# A minibinder against a pili assembly chaperone domain

The binder covered a largely hydrophobic surface made of an N-terminal helix, an exposed strand edge and the neighbouring sheet, with charged residues around the rim. That surface belongs to a pili assembly chaperone N-terminal domain-containing protein from Bacteria division WOR-3.

Target sequence: MNIIYFFLIGYLGFTVGPAKVEKALIGAETITEVFEVQNFTNDSLRIVVEFEDFDINKLGEVTFYPGGYFANSLAPRAVVNPEEFVIPPKDVENVRVTFRLDRSSGIPEYYGMMLFKSRPIPTRYAASIAVAGEVGVPIYYAIPEYAVRDASFDSLSVVNDTLEIVLHNTGNVHLRAKGEALIRTFDDKLVQKDSLPEIVIMSRKQRKLKIGLKKPLAPGSYAAEVIFDYGAIELLMGERRFRK

Starting binder, 69 residues: MIELRIFHNGDFVVIFEFENVDDAKKFAEELKEEIKELKEKPNLSIYIVEDGVPQKIKIEEDDDDEDLE

The predicted pose of the binder on its target:
Amino acid sequence: MNIIYFFLIGYLGFTVGPAKVEKALIGAETITEVFEVQNFTNDSLRIVVEFEDFDINKLGEVTFYPGGYFANSLAPRAVVNPEEFVIPPKDVENVRVTFRLDRSSGIPEYYGMMLFKSRPIPTRYAASIAVAGEVGVPIYYAIPEYAVRDASFDSLSVVNDTLEIVLHNTGNVHLRAKGEALIRTFDDKLVQKDSLPEIVIMSRKQRKLKIGLKKPLAPGSYAAEVIFDYGAIELLMGERRFRK
Amino acid sequence: MIELRIFHNGDFVVIFEFENVDDAKKFAEELKEEIKELKEKPNLSIYIVEDGVPQKIKIEEDDDDEDLE
């Protein structure tokens, strides 16, 4: 469980599991997912399920759109049961969604955000500053016969003691990338190693990262090596030499 | 209606709703303080949305740890 998700559940009063779905669609065009919605409060919660589309820009900023905005939206392909329901105090309900995805369309990936929206008890019965809460579950289905996972560096540079990285998802499905940055002297002495945060890069989009050179570097020549695992067989690797 | 939207870099999203912007700001400040105490720096974006207009809230800008921007 993600530590920040667990922390936020304490304020939210309910949880949804699983918190995300990432699958390759093998065989069938009809998929059923089951979500468990658990009410941790002493009050009844009304839940409404809706879909939205989303995008992530090169700065990692998320924009939501109405469900069905993109051609590959999950929203128009989903049937939810139940779509609206009440969870008694300290109880749990299951929500089923059935997706019908067309494998002959040539679409390499269908995706969207499934939102579980609560309607709260009036604040006079709850000691809470927030009046309602929502959980969004991202769902991605890649179609293996069309999906292409590919990435490259559009740039790799050192500016003002900062390693600047521009990744480019050159494929047609989202990428979940994990990486490392290593700084070495020209005689191959490792002087810095950083784990890069895991990021999501949407199809055909760029993503910018900046890594500070934390230790004072003595004057000299250095090489920065950046390695990403974005889920393909081969790692993405790049190198930039610089002087201090 | 005032929303505080919390995104984990295209992963999950959590949204809190408030009756007024002052309550949302107060909660956001409490959240920022608790995030600063986490061992790992989370990859989060936080927005206050007032009348459909989002405004991004900066979480920790005075540390020399890397930023995703």
């Amino acid at each position: 469980m993600n530590i920040i998700y667990f922390f936020l559940i304490g304020y939210l009063g309910f949880t949804v599991g699983p918190a995300k779905v990432e699958k390759a669609l093998i065989g069938a065009e009809t998929i059923t997912e089951v979500f468990e919605v658990q009410n941790f409060t002493n009050d009844s919660l009304r839940i409404v399920v809706e879909f939205e589309d989303f995008d992530i820009n090169k700065l990692g900023e998320v924009t939501f759109y109405p469900g069905g905005y993109f051609a590959n939206s999950l929203a128009p392909r989903a049937v939810v049961n139940p779509e609206e329901f009440v969870i008694p105090p300290k109880d749990v309900e299951n929500v089923r969604v059935t997706f019908r995805l067309d494998r002959s369309s040539g679409i390499p990936e269908y995706y969207g955000m499934m939102l579980f929206k609560s309607r709260p008890i009036p604040t006079r019965y709850a000691a809470s500053i927030a009046v309602a809460g929502e959980v969004g579950v991202p769902i991605y289905y890649a179609i293996p016969e069309y999906a292409v996972r590919d990435a490259s560096f559009d740039s790799l540079s050192v500016v003002n003691d900062t390693l600047e990285i521009v990744l480019h998802n050159t494929g047609n499905v989202h990428l979940r990338a994990k990486g490392e940055a290593l700084i070495r002297t020209f005689d191959d002495k490792l002087v810095q190693k950083d784990s890069l945060p895991e990021i999501v890069i949407m199809s055909r989009k760029q993503r910018k990262l900046k890594i500070g050179l934390k230790k004072p570097l003595a004057p000299g020549s250095y090489a920065a090596e950046v390695i990403f695992d974005y889920g393909a067989i081969e790692l993405l690797m790049g190198e930039r030499r610089f002087r201090k | 209606m005032i929303e505080l939207r919390i995104f984990h870099n295209g992963d999950f999203v959590v949204i809190f709703e408030f009756e007024n912007v002052d309550d949302a700001k107060k909660f956001a400040e409490e959240l920022k303080e608790e995030i600063k105490e986490l061992k790992e720096k989370p990859n989060l974006s936080i927005y206050i949305v007032e009348d459909g207009v989002p405004q991004k809230i900066k979480i920790e800008e005075d540390d020399d740890d890397e930023d995703l921007e």

All structures and outcomes here are unverified predictions from a structural model, not measurements. Every substitution was made in the binder.

## The strand pairing and nearby helix

The first candidate was p.Glu17Trp. Glu17 paired its backbone with target Val131 and Ala132 and lay near the like-charged Glu134. Predicted affinity matched that of the starting design. Tryptophan kept the pairing and hydrogen-bonded to target Glu134, suggesting that the backbone mattered more here than the side chain.

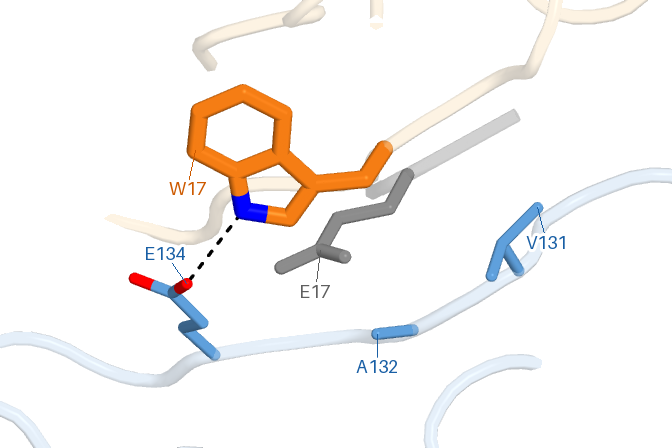
Binder p.Glu17Trp beside target Val131, Ala132 and Glu134, with the old side chain gray, the new one orange and target residues blue. In every panel, a dashed line is a polar contact in that particular model; the text goes by what most predictions agree on, which may be fewer bonds.

In p.Asp23Pro, the original aspartate rested on target Ile129. According to the prediction, the variant bound no differently from the starting design. Proline only grazed Ile129, so that contact probably contributed little.

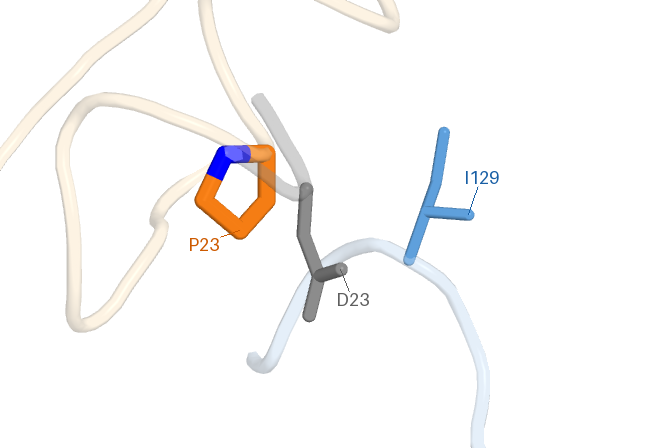
Binder p.Asp23Pro beside target Ile129.

Next, p.Ile15Tyr replaced a residue that lay against target Glu134 and paired with its backbone. The variant was a weaker predicted binder than the starting design. Tyrosine kept both interactions and reached target Leu115, leaving the decline unexplained by contacts. Isoleucine's branched shape may have suited the strand better.

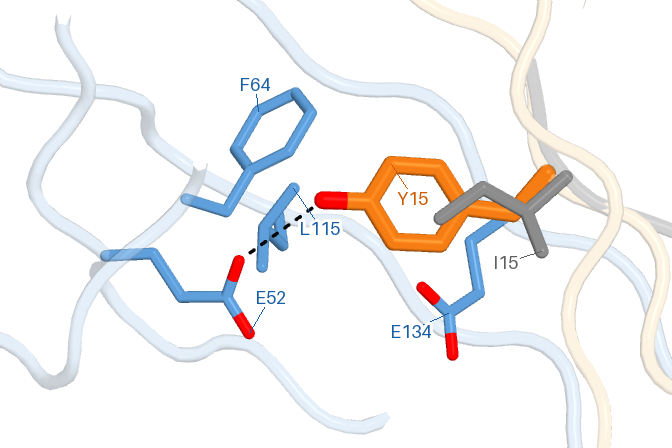
Binder p.Ile15Tyr with target Glu52, Phe64, Leu115 and Glu134.

## The hairpin turn and its flanks

In p.Phe7Asn + p.Asn9Phe + p.Phe12Tyr, Phe7 had leaned on target Val62 and Phe64, Asn9 had hydrogen-bonded to Glu198 and Arg207, and Phe12 had touched Tyr5. The combination made no real difference to predicted binding. Asn7 lost most of that packing, Phe9 made a backbone hydrogen bond to target Arg176, and Tyr12 added target Asn2. Gains and losses may have cancelled.

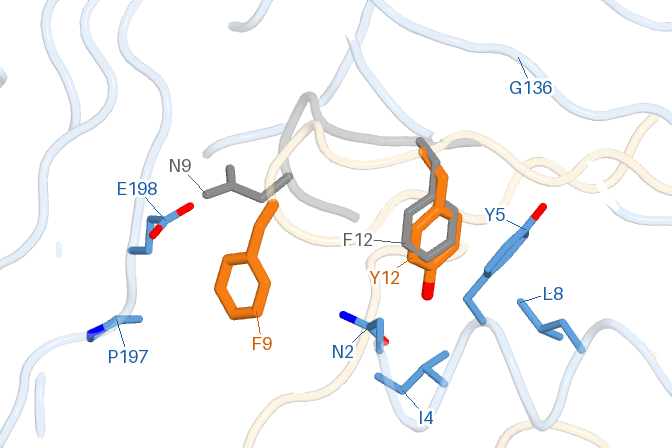
Binder p.Phe12Tyr and p.Asn9Phe with target Asn2, Tyr5, Pro197 and Glu198.

Candidate p.Val13Tyr + p.Glu17Trp + p.Glu69Gln repeated the Glu17 change. Val13 had contacted target Phe64 and Met113 and paired with Gly136, while Glu69 brushed Leu59. Predicted affinity was lower than for the starting design. Tyr13 left target Phe64 and spread onto Val62 and Pro138. Since Trp17 alone had been neutral and Gln69 stayed peripheral, crowding at position 13 was a plausible but untested cause.

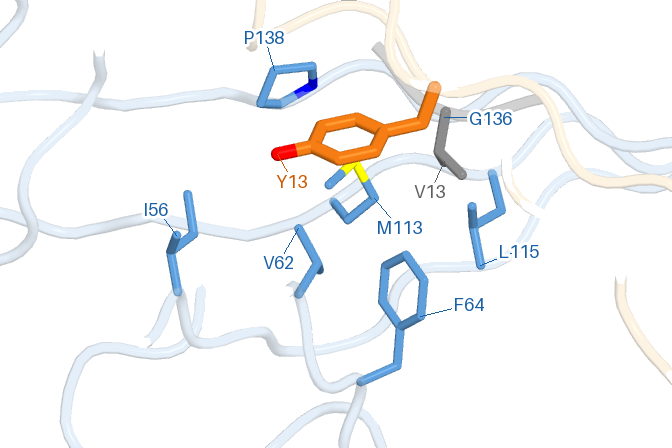
Binder p.Val13Tyr among target Val62, Phe64, Met113, Gly136 and Pro138.

Substitution p.Asn9Glu changed only the asparagine bonded to target Arg207 and the Glu198 backbone. With it, predicted affinity rose, and this became the best design so far. Glutamate formed a salt bridge with target Arg207, hydrogen-bonded to the Val200 backbone and lay against Ile199. Its negative charge and longer reach likely suited the arginine.

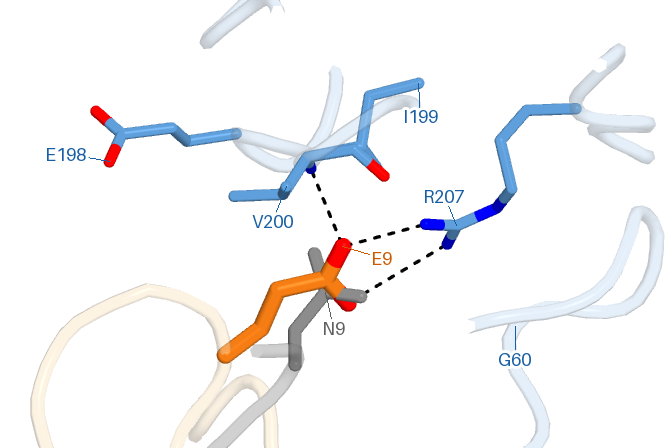
Binder p.Asn9Glu with target Glu198, Ile199, Val200 and Arg207.

On that background came p.Phe7Tyr + p.Val13Ala + p.Pro42Tyr. Phe7 had been touching target Ile56 and Val62, Val13 had met Met113 and Gly136, and Pro42 had rested on Ile4. Computed affinity increased, and all three substitutions joined Glu9 in the best design so far. Tyr7 covered target Val62, Phe64 and Met113, Ala13 kept the backbone pairing, and Tyr42 reached Pro197 and Leu209. The smaller alanine may have made room for Tyr7, though this candidate could not apportion credit.

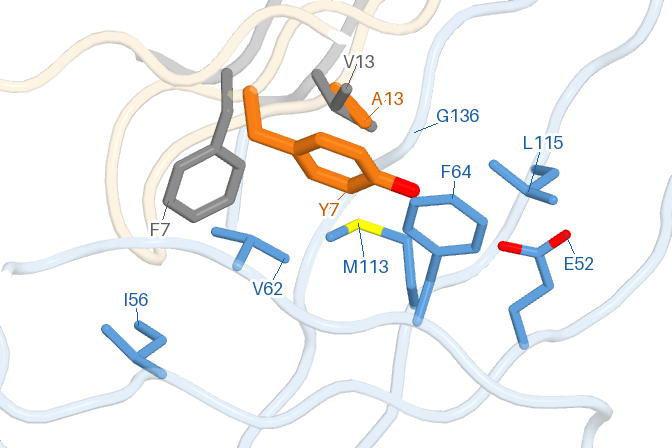
Binder p.Val13Ala and p.Phe7Tyr with target Val62, Phe64, Met113 and Gly136.

In p.Gly10Ser + p.Glu17Pro + p.Glu30Ser, Gly10 had made backbone hydrogen bonds to target Tyr140 and Arg176. Glu17 had its strand pairing and a salt bridge to target Arg119, while Glu30 grazed Ala127. The model had this variant binding worse than the best design so far. Ser10 still bonded to both partners and Ser30 lost contact. Pro17 gave up the salt bridge and the pairing, a likely contributor since proline has no amide hydrogen to donate.

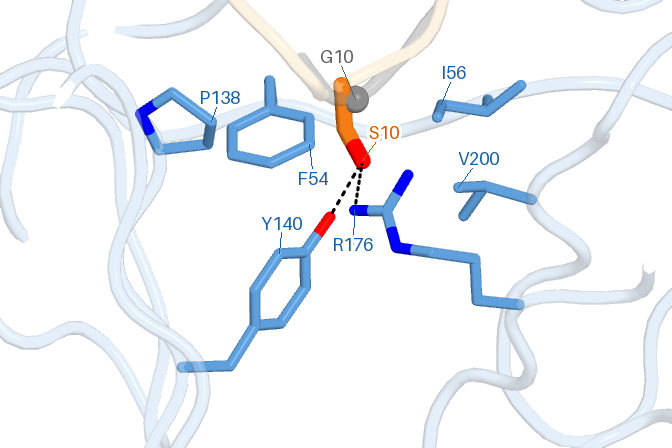
Binder p.Gly10Ser with target Phe54, Tyr140 and Arg176.

## The loop after the second strand

Substitution p.Asn20Glu altered a residue with no lasting target contact. The variant was indistinguishable from the best design so far in predicted binding and was not kept. Glutamate also stayed clear of the target, probably leaving its charge nothing to act on.

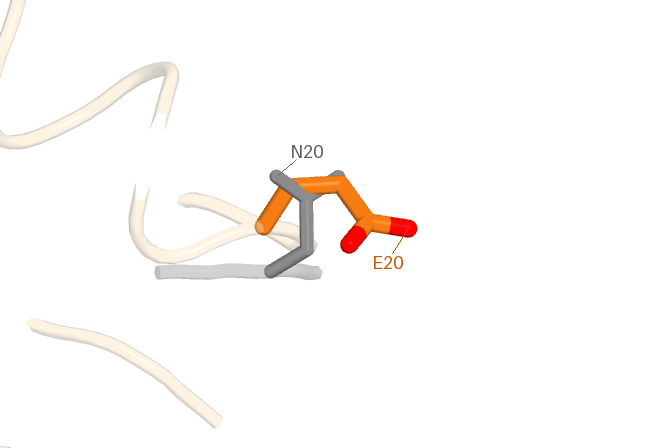
Binder p.Asn20Glu, with no target residue near enough to draw.

## The turn and the face toward the target helix

Candidate p.Gly10Ser + p.Val14Ile + p.Ser45Asp changed the turn glycine, a valine seated on target Tyr5, Leu8 and Leu12, and a serine skimming target residues 60 to 62. The set hurt predicted binding. Ser10 lost the turn's hydrogen bonds, Ile14 traded target Tyr5 for Val135, and Asp45 only brushed Gly60. Binder Tyr42 also left its patch, hinting at a shifted fit that no single substitution could be blamed for.

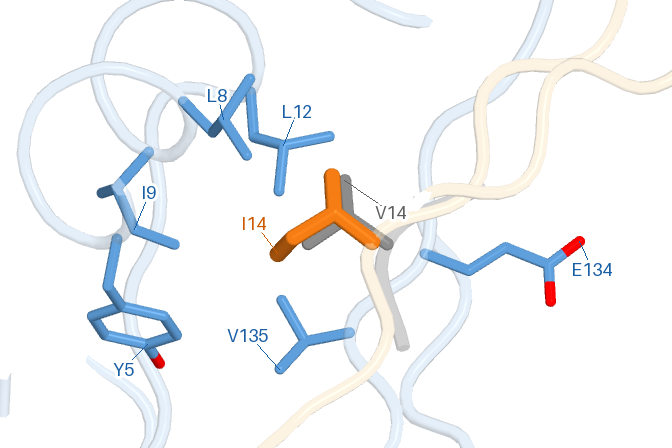
Binder p.Val14Ile with target Tyr5, Leu8, Leu12 and Val135.

In p.Gly10Ser + p.Glu30Ser + p.Ile35Leu, the glycine had its two hydrogen bonds, Glu30 scarcely met the target and Ile35 had no stable contact. Predicted affinity was far lower than for the best design so far. None of the new residues held the target, and binder Glu17 lost its pairing with target Val131. All three Ser10 candidates had declined, suggesting that the turn favored glycine's flexibility, although serine was never tried alone.

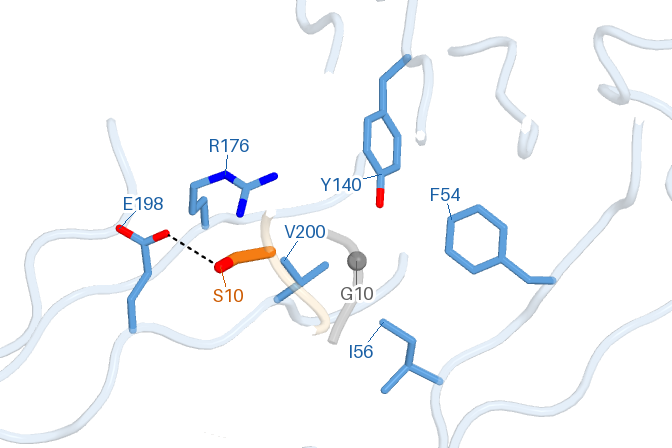
Binder p.Gly10Ser with target Phe54, Tyr140, Arg176 and Val200.

Substitution p.Phe12Arg removed a ring lying against target Asn2 and Tyr5. Predicted affinity fell. Arginine hydrogen-bonded to target Tyr5 and the Val16 backbone, but binder Asp11 lost its salt bridges to target Lys20 and Arg176, and Gly10 its bond to Tyr140. The new bonds apparently did not offset the disturbed turn.

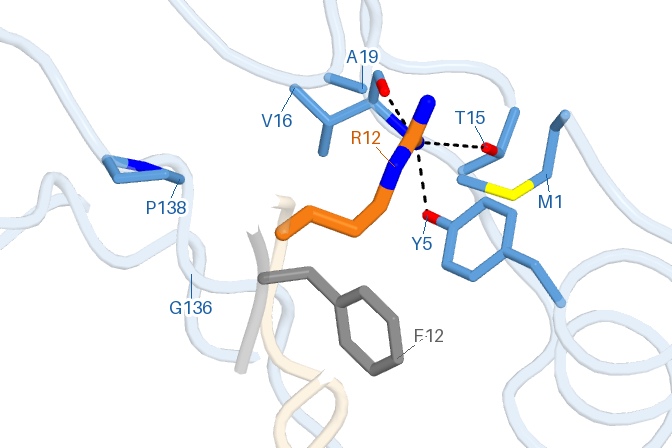
Binder p.Phe12Arg with target Tyr5, Val16 and Ala19.

Candidate p.Phe12Gln replaced the same ring with an uncharged polar group. Modelled affinity decreased relative to the best design so far. Glutamine reached the same partners as arginine, and binder Asp11 again lost target Arg176. Positive charge alone therefore seemed an unlikely explanation, and the site probably preferred an aromatic ring.

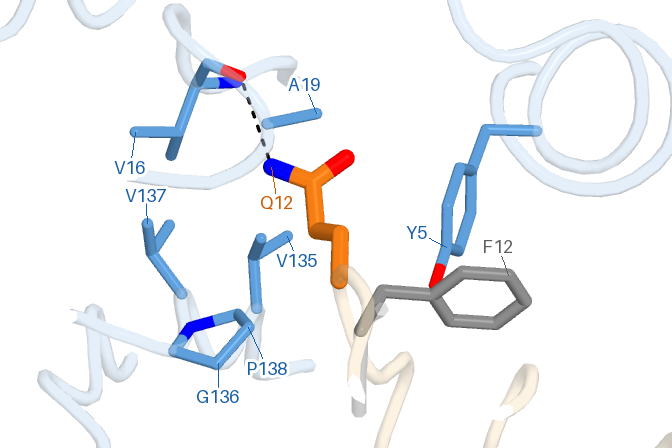
Binder p.Phe12Gln with target Tyr5, Val16, Ala19 and Val135.

## Contacts on the target sheet and helix

In p.Met1Phe + p.Glu9Met + p.Glu34Phe, Met1 had grazed target Val131, Glu9 had bridged to Arg207, and Glu34 had rested on target Phe7. According to the prediction, the variant bound far worse than the best design so far. The model could not place it reliably, so contacts offered no explanation. Methionine could not have kept the salt bridge, but its share of the loss was unknown.

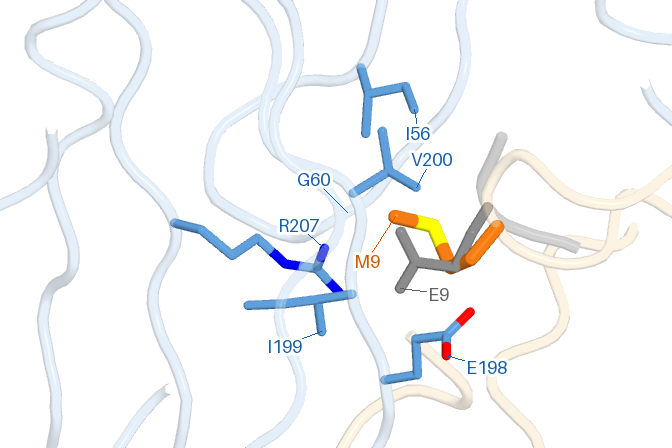
Binder p.Glu9Met with target Ile199, Val200 and Arg207.

Substitution p.Val14Tyr enlarged the residue nestled against target Tyr5, Leu8 and Leu12. The variant was a much weaker predicted binder than the best design so far. Tyrosine kept those partners and added target Val135, but binder Ile6, His8 and Asp11 each lost a contact. The ring may have wedged the surfaces apart.

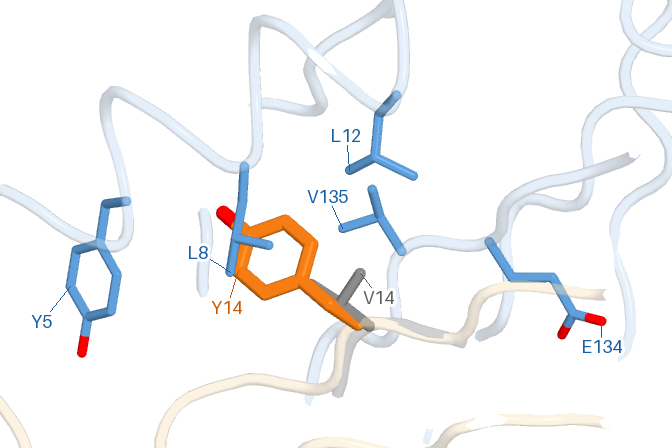
Binder p.Val14Tyr with target Tyr5, Leu8, Leu12 and Val135.

The reversion p.Tyr7Phe removed the hydroxyl from the ring covering target Val62, Phe64 and Met113. It sharply reduced predicted binding. Phenylalanine kept those contacts and added target Phe54 and Ile56, while binder Tyr42 left Pro197 and Leu209. Tyrosine thus mattered in this background, perhaps by setting the binder's orientation, though no hydrogen bond explained why.

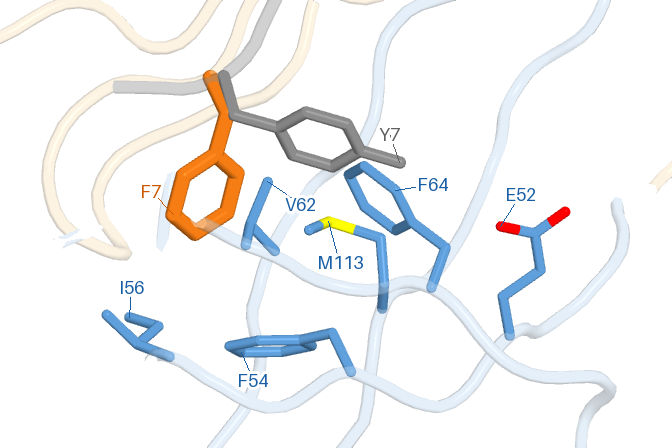
Binder p.Tyr7Phe with target Phe54, Ile56, Val62, Phe64 and Met113.

In p.Val14Lys + p.Glu19Val + p.Leu31Val, Val14 had sat on the target helix, Glu19 on target Val131, and Leu31 on target Phe7 and Leu8. Predicted affinity was far lower than for the best design so far, and no trustworthy arrangement emerged. Burying lysine among leucines would be costly, but the other substitutions could also have contributed.

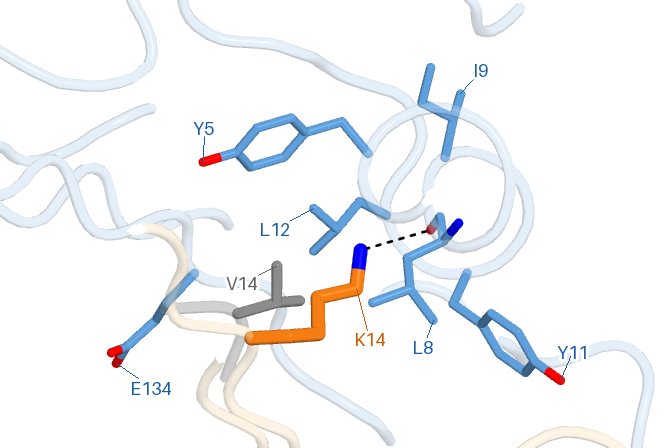
Binder p.Val14Lys with target Tyr5, Leu8 and Leu12.

## What the target wants from a binder

The best design overall carried p.Phe7Tyr + p.Asn9Glu + p.Val13Ala + p.Pro42Tyr. It was predicted to bind far better than the start, with a confidently modelled interface.

Final sequence: MIELRIYHEGDFAVIFEFENVDDAKKFAEELKEEIKELKEKYNLSIYIVEDGVPQKIKIEEDDDDEDLE

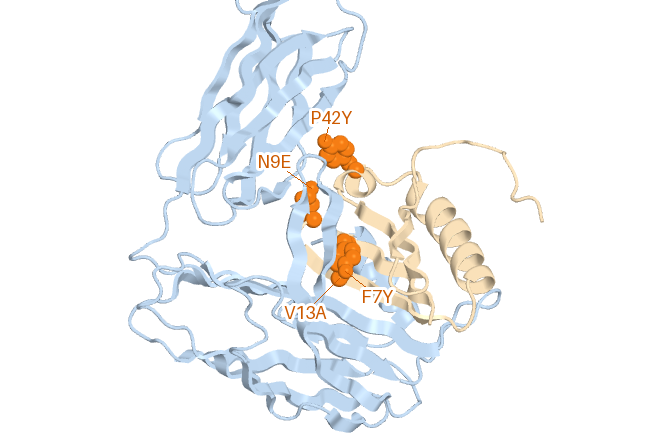
The whole final complex, with the target pale blue, the binder pale orange and side chains that differ from the start as orange spheres.

The predictions favored a binder strand paired through positions 13, 15 and 17 with the target edge from Val131 to Gly136. Around it, they favored glutamate at 9 facing target Arg207, tyrosine at 7 over target Val62, Phe64 and Met113, an aromatic ring at 12, compact valine at 14 against the target helix, and isoleucine at 15. Binder Phe16, Phe27 and Leu31 added hydrophobic cover on that helix. Ala13, Tyr42 and the retained Gly10 were supported only by combined changes, while positions 20 and 23 tolerated the substitutions tried.

The predictions argued against tyrosine at 14 or 15, arginine or glutamine at 12, and phenylalanine at 7 in the final background. Less certainly, they disfavored bulk at 13, serine at 10, lysine at 14 and proline at 17.